Mutating an antibody Fv against a DUF6916 domain-containing protein

The target is a DUF6916 domain-containing protein from Actinomycetota: MDLATATAESFAPLVGEQLALRAPTGEAFDAVLVDVTQGPPGAGRDQFALLFVGGPTPPARQGVFEVAHPSLGRLEIFLVPLGPDGRGERYEAVFG

The starting Fv, with heavy (H:) and light (L:) chains each numbered sequentially: VH: EVKLEESGGGLVQPGGSMKLSCVASGFPFDLSIMNWVRQSPEKGLEWVAEIKIKLKNYGTHYAESVKGRFTISRDDSKSSVYLQMNNLRPEDTGIYYCTRSSKLALKYWGQGTLVTVSA VL: DIVLTQSPASLAVSLGQRATISCRASESVSNEFYNGMNWFQQKPGQPPKLLIYSASELESGVPARFSGSGSGTDFSLNIHPMEEDDIAMYFCQQSFKYPRTFGGGTKLEIK

Predicted complex (target, then binder):
């Protein structure tokens, strides 16, 4: 997958899929893509957000994570921890 | 700590029915893909069934040898996965393991429950 | 179904030497992003234990003397140096297609 041209529709089929994440510090864990949210229109690409749930407590620090799935290959995505909810630790990526 | 505990195995006659249960703890069960795998001396390890999570509409997959006879299901409120086995045959005899997928591999396994199908 | 053929069926290796177990798939279990081959160890009375996932990735807590390699249809598990704790059955398993399938196993012993 090419992140430069990806859209919300590129990730929609992966909602509910487990992905392998590796934090910038090397810590590896599984997370589930639980939501893809359409954001406001943009000049080139509409904004969208990915929400992942998983990983240890406390959460890994924000930064560029390696995100891997058989359908995506190995991607580098900037993730921000949002704190836990009832499902576990949350991480968000925003594109736009 | 991840724990998987199977139960419900035993002796059953050919053509009979049996329901296996697996109770899970130590991980977010409602976000985990669960499987049943069986093992016998004659056939070795055989993957039996998979059930996905609610976000995937609890989608299922089955080995061809059990399709139409076995039903995998889950109850997220009880952190449990089940295997309903109908029209049992002697070749269904084996140890049945509950497994959780991680990194697309069958990483976590219970200790298994023995199913013996014999007249 | 993808058939996995392990060889040899039985292998005896001296302590400290190298053990190599092969697994051949009847069709490719890899694409440009993913090698869908995993390796398991099983000791008597225990469930299988994951050693290697995605052909070459070492599972957490597994000793570095275990390694995996290969792609497409041909895969290998390597153990070096061989230790007494490594006496077990070893299975390859593919997660590339449904149904998931296992190899027939390789019995590893001390020579």
């Amino acid at each position: 997958m090419d992140l430069a041209t990806a859209t919300a529709e590129s990730f929609a089929p992966l909602v509910g899929e487990q992905l392998a994440l590796r934090a910038p510090t090397g810590e590896a864990f599984d997370a589930v893509l639980v939501d893809v949210t359409q954001g406001p229109p943009g000049a080139g690409r509409d904004q969208f957000a990915l929400l992942f749930v998983g990983g240890p407590t406390p959460p890994a620090r924000q930064g560029v994570f390696e995100v891997a799935h058989p359908s995506l290959g190995r991607l580098e995505i900037f993730l921000v921890p949002l704190g836990p909810d009832g499902r576990g630790e949350r991480y968000e990526a925003v594109f736009g | 700590e991840v724990k998987l505990e199977e139960s419900g195995g035993g002796l059953v006659q050919p053509g009979g029915s049996m329901k296996l249960s697996c109770v899970a703890s130590g991980f977010p069960f409602d976000l985990s893909i669960m499987n049943w795998v069986r093992q016998s001396p004659e056939k070795g390890l055989e993957w039996v069934a998979e059930i996905k999570i609610k976000l995937k509409n609890y989608g299922t997959h089955y080995a061809e040898s059990v399709k139409g006879r076995f039903t995998i299901s889950r109850d997220d409120s009880k952190s449990s996965v089940y295997l309903q086995m109908n029209n049992l045959r002697p070749e269904d005899t084996g140890i049945y393991y509950c497994t959780r997928s991680s990194k697309l591999a069958l990483k976590y396994w219970g200790q298994g429950t023995l199913v013996t199908v014999s007249a | 179904d993808i058939v996995l053929t392990q060889s040899p069926a039985s292998l005896a290796v001296s302590l400290g030497q190298r053990a190599t177990i092969s697994c051949r798939a009847s069709e490719s279990v890899s694409n440009e992003f993913y090698n869908g081959m995993n390796w398991f160890q099983q000791k008597p009375g225990q469930p299988p234990k994951l050693l290697i996932y995605s052909a070459s990735e070492l599972e957490s807590g597994v000793p570095a003397r275990f390694s995996g390699s290969g792609s497409g249809t041909d895969f290998s598990l390597n153990i070096h140096p061989m230790e007494e704790d490594d006496i077990a059955m070893y299975f390859c398993q593919q997660s590339f297609k449904y149904p998931r399938t296992f190899g027939g196993g390789t019995k590893l012993e001390i020579k």

All structures and binding effects here come from computation, not from experiment.

1. H:S101R replaces a CDR-H3 serine that only grazes target Gln18. Computed against the starting design, the mutation is about flat for binding. The arginine also just brushes Gln18, so its length and charge seem to find no use, and the serine stays.

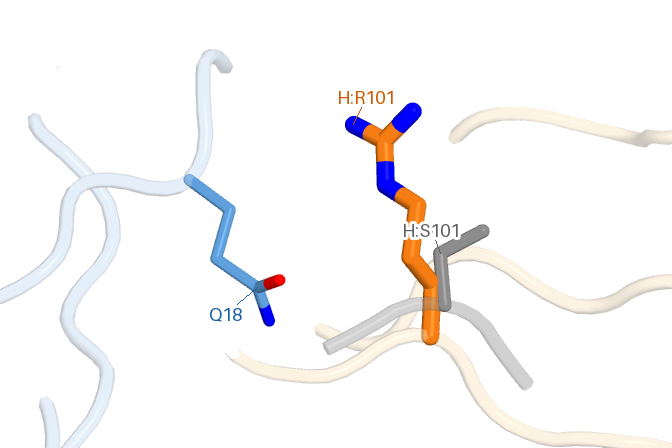
H:S101R beside target Gln18, with the old side chain gray, the new one orange and the target blue. Throughout, dashed lines are the polar contacts of just the one model drawn; the discussion ignores those that don't recur across predictions.

2. H:L31I/H:L55E changes two leucines: H:Leu31 in CDR-H1 rests on target Val32 and Val53, and H:Leu55 in CDR-H2 on target Gly16 and Val34. Binding-wise, the variant is predicted to be badly impaired, and it is dropped. No reliable bound structure emerges. A charge against that nonpolar surface is a plausible cause, but the isoleucine could also contribute.

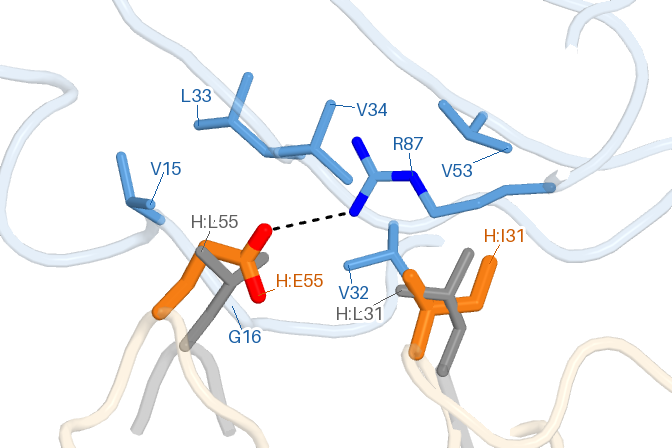
H:L31I/H:L55E with target Val15, Gly16, Val32, Leu33, Val34, Val53 and Arg87.

3. H:I53G removes a CDR-H2 side chain that lies against target Gly16. When it is applied, predicted binding weakens sharply, so the isoleucine stays. The complex cannot be modelled with confidence. Glycine probably leaves a gap over Gly16 and makes the loop floppier.

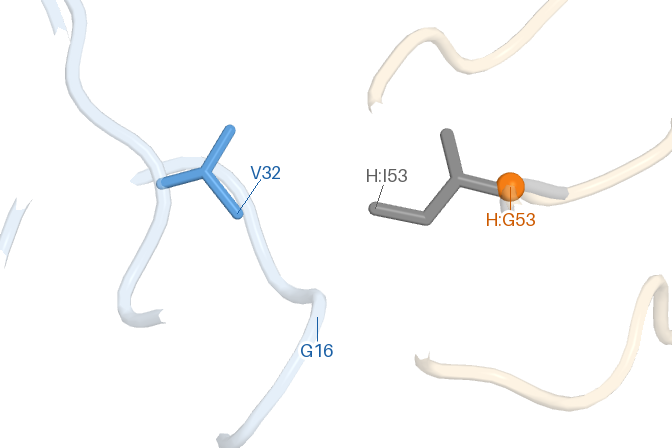
H:I53G with target Gly16 and Val32.

4. H:S101V/L:F96L changes the serine near target Gln18 and a CDR-L3 phenylalanine with no consistent target contact. This pair is flagged as probably tighter in the predictions and becomes the best design so far. H:Val101 makes a backbone hydrogen bond to Gln18, while L:Leu96 has no lasting contact. The branched valine may steady the loop, though neither mutation can be credited alone.

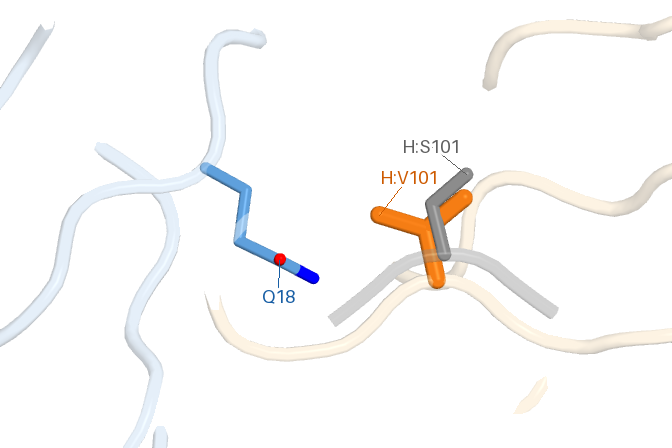
H:S101V with target Gln18.

5. H:L31P/L:Y34W replaces the leucine on target Val32 and Val53 and a CDR-L1 tyrosine on target Pro70. Against the best design so far, the computed effect is strongly negative, and both are discarded. H:Pro31 keeps only Val32, while L:Trp34 covers target Ala68, His69 and Pro70. H:Ile53 gains Val32, but H:Lys103 loses its backbone hydrogen bond to target Gln18 and L:Phe33 leaves Pro70. Proline may distort its loop, or tryptophan may crowd its neighbour.

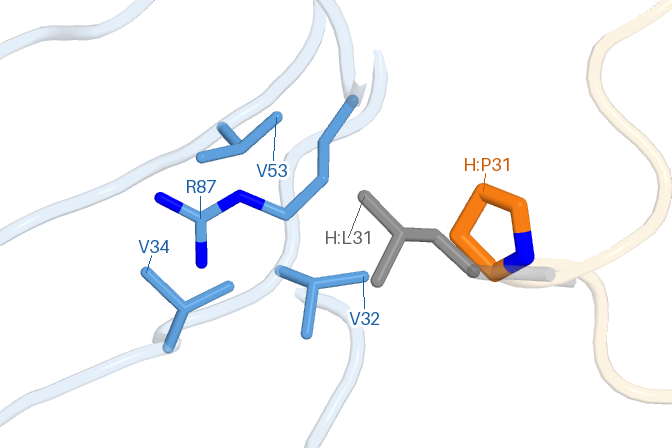
H:L31P with target Val32, Val34, Val53 and Arg87.

6. L:F33Y/L:Y34V alters adjacent CDR-L1 rings, the first lying along target Pro70, Ser71, Leu72 and Gly73, the second on Pro70. For binding, the variant is modelled as severely impaired and is set aside. L:Tyr33 holds only Leu72 and Gly73, and L:Val34 still meets Pro70. L:Glu57 gains a salt bridge to target Arg22, while H:Lys103 loses its bond to target Gln18. Valine may be too small to replace the ring, although its effect is not isolated.

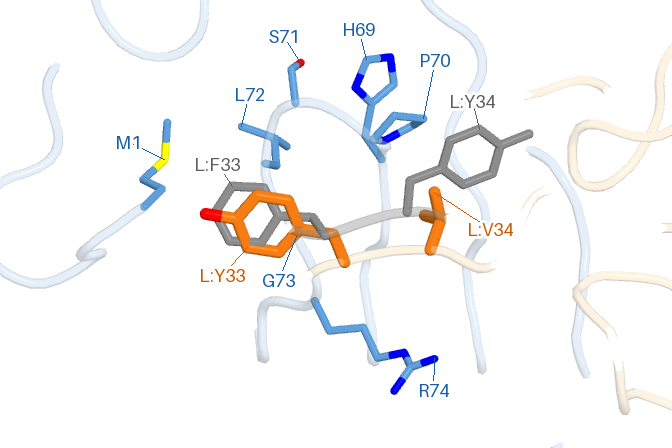
L:F33Y/L:Y34V with target Met1 and His69 through Arg74.

7. L:E32K reverses the charge of a CDR-L1 glutamate that has no stable contact with the target. With it applied, binding is expected to weaken, so the glutamate remains. The lysine finds no partner either, and the contacts do not explain the result.

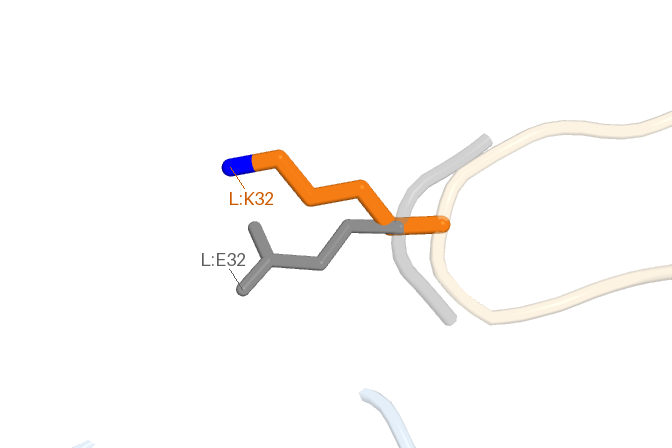
L:E32K, with no target residue near enough to draw.

8. H:I53V/L:Y34F trims the isoleucine on target Gly16 and takes the hydroxyl off the tyrosine on target Pro70. The prediction flags this as probably much looser than the best design so far, and it goes no further. H:Val53 hardly reaches Gly16, whereas L:Phe34 stays on Pro70. Together with the glycine variant, this suggests that H:Ile53 needs its bulk, though the missing hydroxyl could matter too.

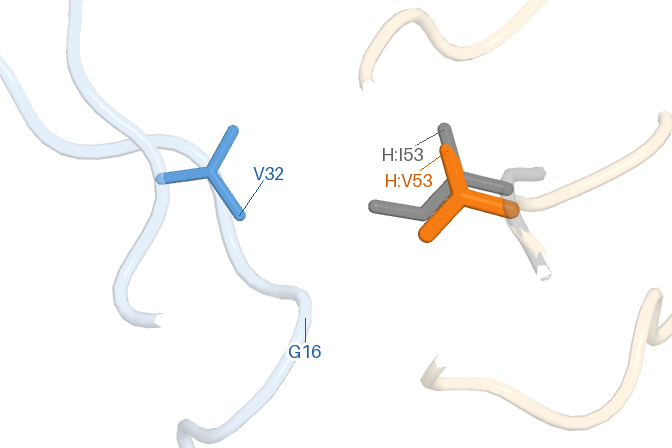
H:I53V with target Gly16 and Val32.

9. H:V101S/L:E57N reverts the valine whose backbone bonds to target Gln18 and neutralizes a CDR-L2 glutamate that skims target Arg74. The computed result is negative for binding, so neither is kept. H:Ser101 retains the backbone bond, which therefore does not require valine. L:Asn57 has no regular contact, and H:Lys103 loses its bond to Gln18. A less settled CDR-H3 or the lost charge could be responsible.

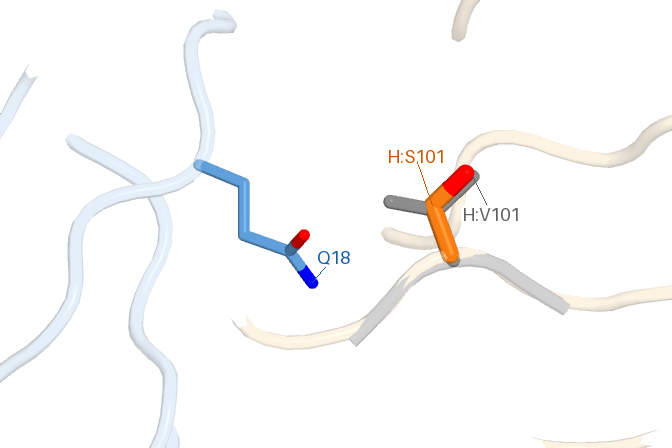
H:V101S with target Gln18.

10. H:V101Y puts an aromatic ring in place of that same valine, with its backbone bond to target Gln18. Binding-wise, the variant is predicted to be improved, and it is carried forward. The bond persists, H:Arg100 gains a salt bridge to target Asp30, H:Ile53 reaches target Val32, and H:Lys103 settles on target Ala28. In exchange, H:Lys103 gives up its Gln18 bond, and H:Leu104 and L:Phe33 come off target Pro70. The tyrosine seems to help by reseating the surrounding loop.

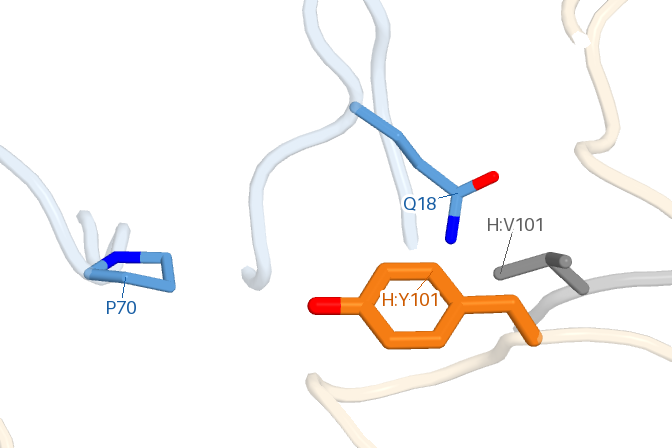
H:V101Y with target Gln18 and Pro70.

11. H:S102A removes the hydroxyl from a CDR-H3 serine that hydrogen-bonds to target Asp30. Once it is applied, the hold on the target is expected to weaken, and the serine is retained. Alanine makes only glancing contact with target Gln18 and Asp30, and the H:Arg100 salt bridge disappears, although L:Glu57 now leans on target Arg74. The hydroxyl probably helps organize the polar contacts around Asp30.

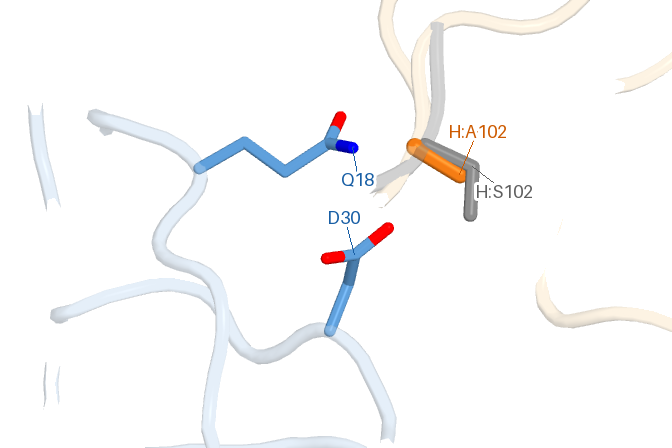
H:S102A with target Gln18 and Asp30.

12. H:L31M swaps the leucine on target Val32 and Val53 for a more flexible nonpolar residue. Its predicted binding is probably indistinguishable from that of the best design so far, which stands. Methionine covers the same two valines, so this patch appears to accept either shape.

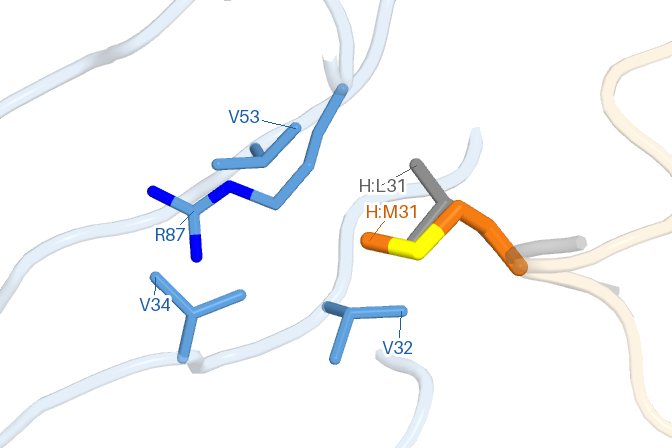
H:L31M with target Val32, Val34, Val53 and Arg87.

13. H:S102Y replaces the serine bonded to target Asp30 with a much larger hydroxyl-bearing residue. Computed against the best design so far, it is strongly negative for binding and is rejected. The ring presses on target Phe29 and Asp30, and H:Leu104 regains target Pro70, but the hydrogen bond and the H:Arg100 salt bridge are both gone. Asp30 apparently suits a hydroxyl held close to the binder's backbone.

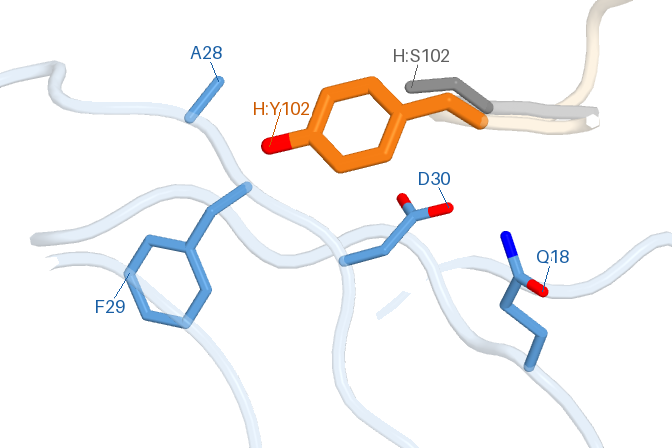
H:S102Y with target Gln18, Ala28, Phe29 and Asp30.

14. L:F33E puts an acid in place of the phenylalanine, which by now rests only on target Leu72 and Gly73. In modelled binding the variant is improved, and it becomes the best design so far. L:Glu33 merely brushes target Arg74, but contacts shift elsewhere. H:Lys52 gains a salt bridge to target Glu17, H:Tyr101 packs against target Gln18, and H:Leu31 trades target Val53 for Arg87, while L:Glu57 loses a salt bridge to Arg74. The benefit may come from this repositioning, perhaps helped by an acid near Arg74.

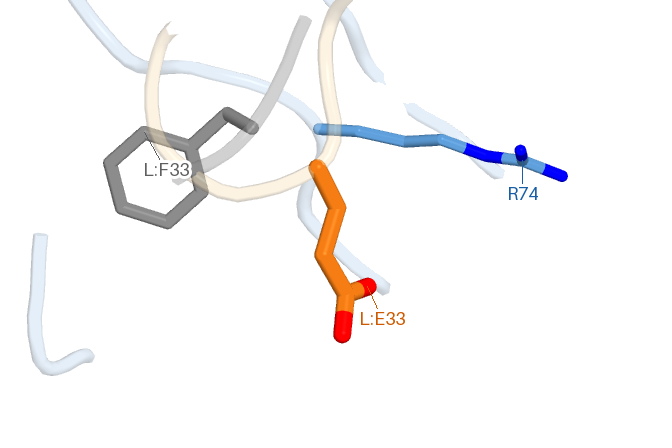
L:F33E with target Arg74, the previous binder overlaid on the new pose.

15. H:L31F/L:E33D enlarges the leucine on target Val32 and Arg87 and shortens the glutamate at the edge of target Arg74. With both applied, predicted binding persists about unchanged, so neither is adopted. H:Phe31 adds target Val34 and Val53 to the leucine's contacts, and L:Asp33 still only grazes Arg74. Broader packing need not bring a gain, though the two mutations could also offset each other.

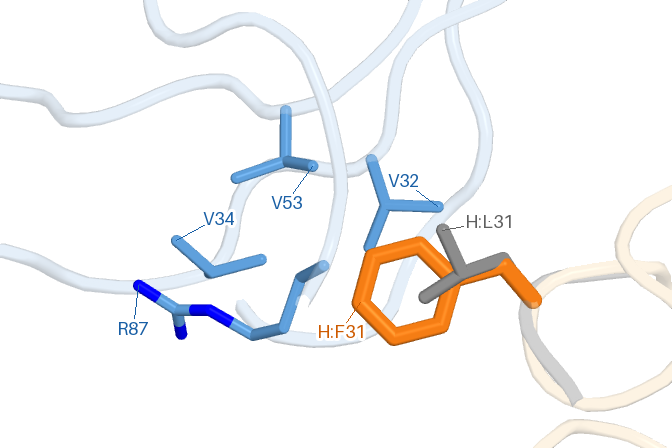
H:L31F with target Val32, Val34, Val53 and Arg87.

16. H:D30Q/H:S102R changes the CDR-H1 aspartate that forms a salt bridge with target Arg87, along with the serine bonded to target Asp30. The prediction flags the pair as probably far looser, and it is dropped. There is no trustworthy pose to inspect. Glutamine gives up a charge pair, and arginine may be too large for the serine's site despite its complementary charge, but the effects cannot be separated.

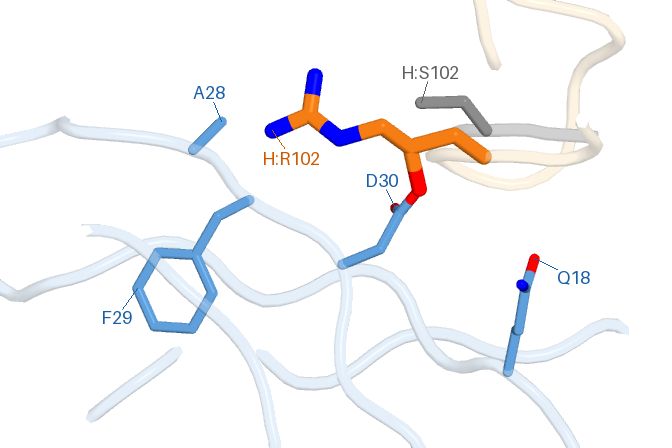
H:S102R with target Gln18, Ala28, Phe29 and Asp30.

The best design overall carries H:S101Y/L:F33E/L:F96L and is predicted to bind far better than the start, with a confidently modelled interface: VH: EVKLEESGGGLVQPGGSMKLSCVASGFPFDLSIMNWVRQSPEKGLEWVAEIKIKLKNYGTHYAESVKGRFTISRDDSKSSVYLQMNNLRPEDTGIYYCTRYSKLALKYWGQGTLVTVSA VL: DIVLTQSPASLAVSLGQRATISCRASESVSNEEYNGMNWFQQKPGQPPKLLIYSASELESGVPARFSGSGSGTDFSLNIHPMEEDDIAMYFCQQSLKYPRTFGGGTKLEIK

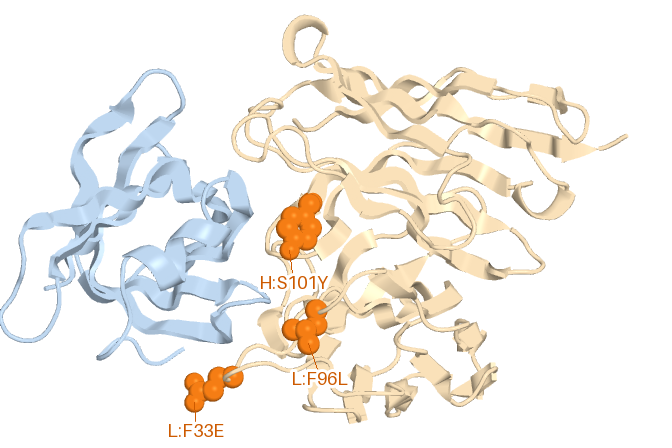
The final complex, with the target pale blue, the binder pale orange and the side chains of H:S101Y/L:F33E/L:F96L as orange spheres.

The predictions favor a heavy chain that combines nonpolar packing with well-placed polar groups. H:Leu31, H:Ile53 and H:Leu55 cover the target surface around Gly16, Val32 and Val34. Methionine, and possibly phenylalanine, can stand in for H:Leu31. Around this patch, H:Asp30 pairs with target Arg87, and H:Lys52 and H:Lys56 with target Glu17. In CDR-H3, the favored arrangement is aromatic H:Tyr101 on target Gln18, with the small hydroxyl of H:Ser102 and the charge of H:Arg100 both engaging target Asp30.

On the light chain, the predictions favor acidic residues at L:Glu32 and L:Glu33 and keeping L:Tyr34, which joins H:Leu104 and L:Leu96 around target Pro70 in the final model. They argue most directly against stripping the side chain from H:Ile53, replacing H:Ser102 with alanine or something bulky, and turning L:Glu32 into lysine. Proline in place of H:Leu31, an acid in place of H:Leu55 and substitutions of L:Tyr34 also look risky, though that evidence comes only from paired mutations.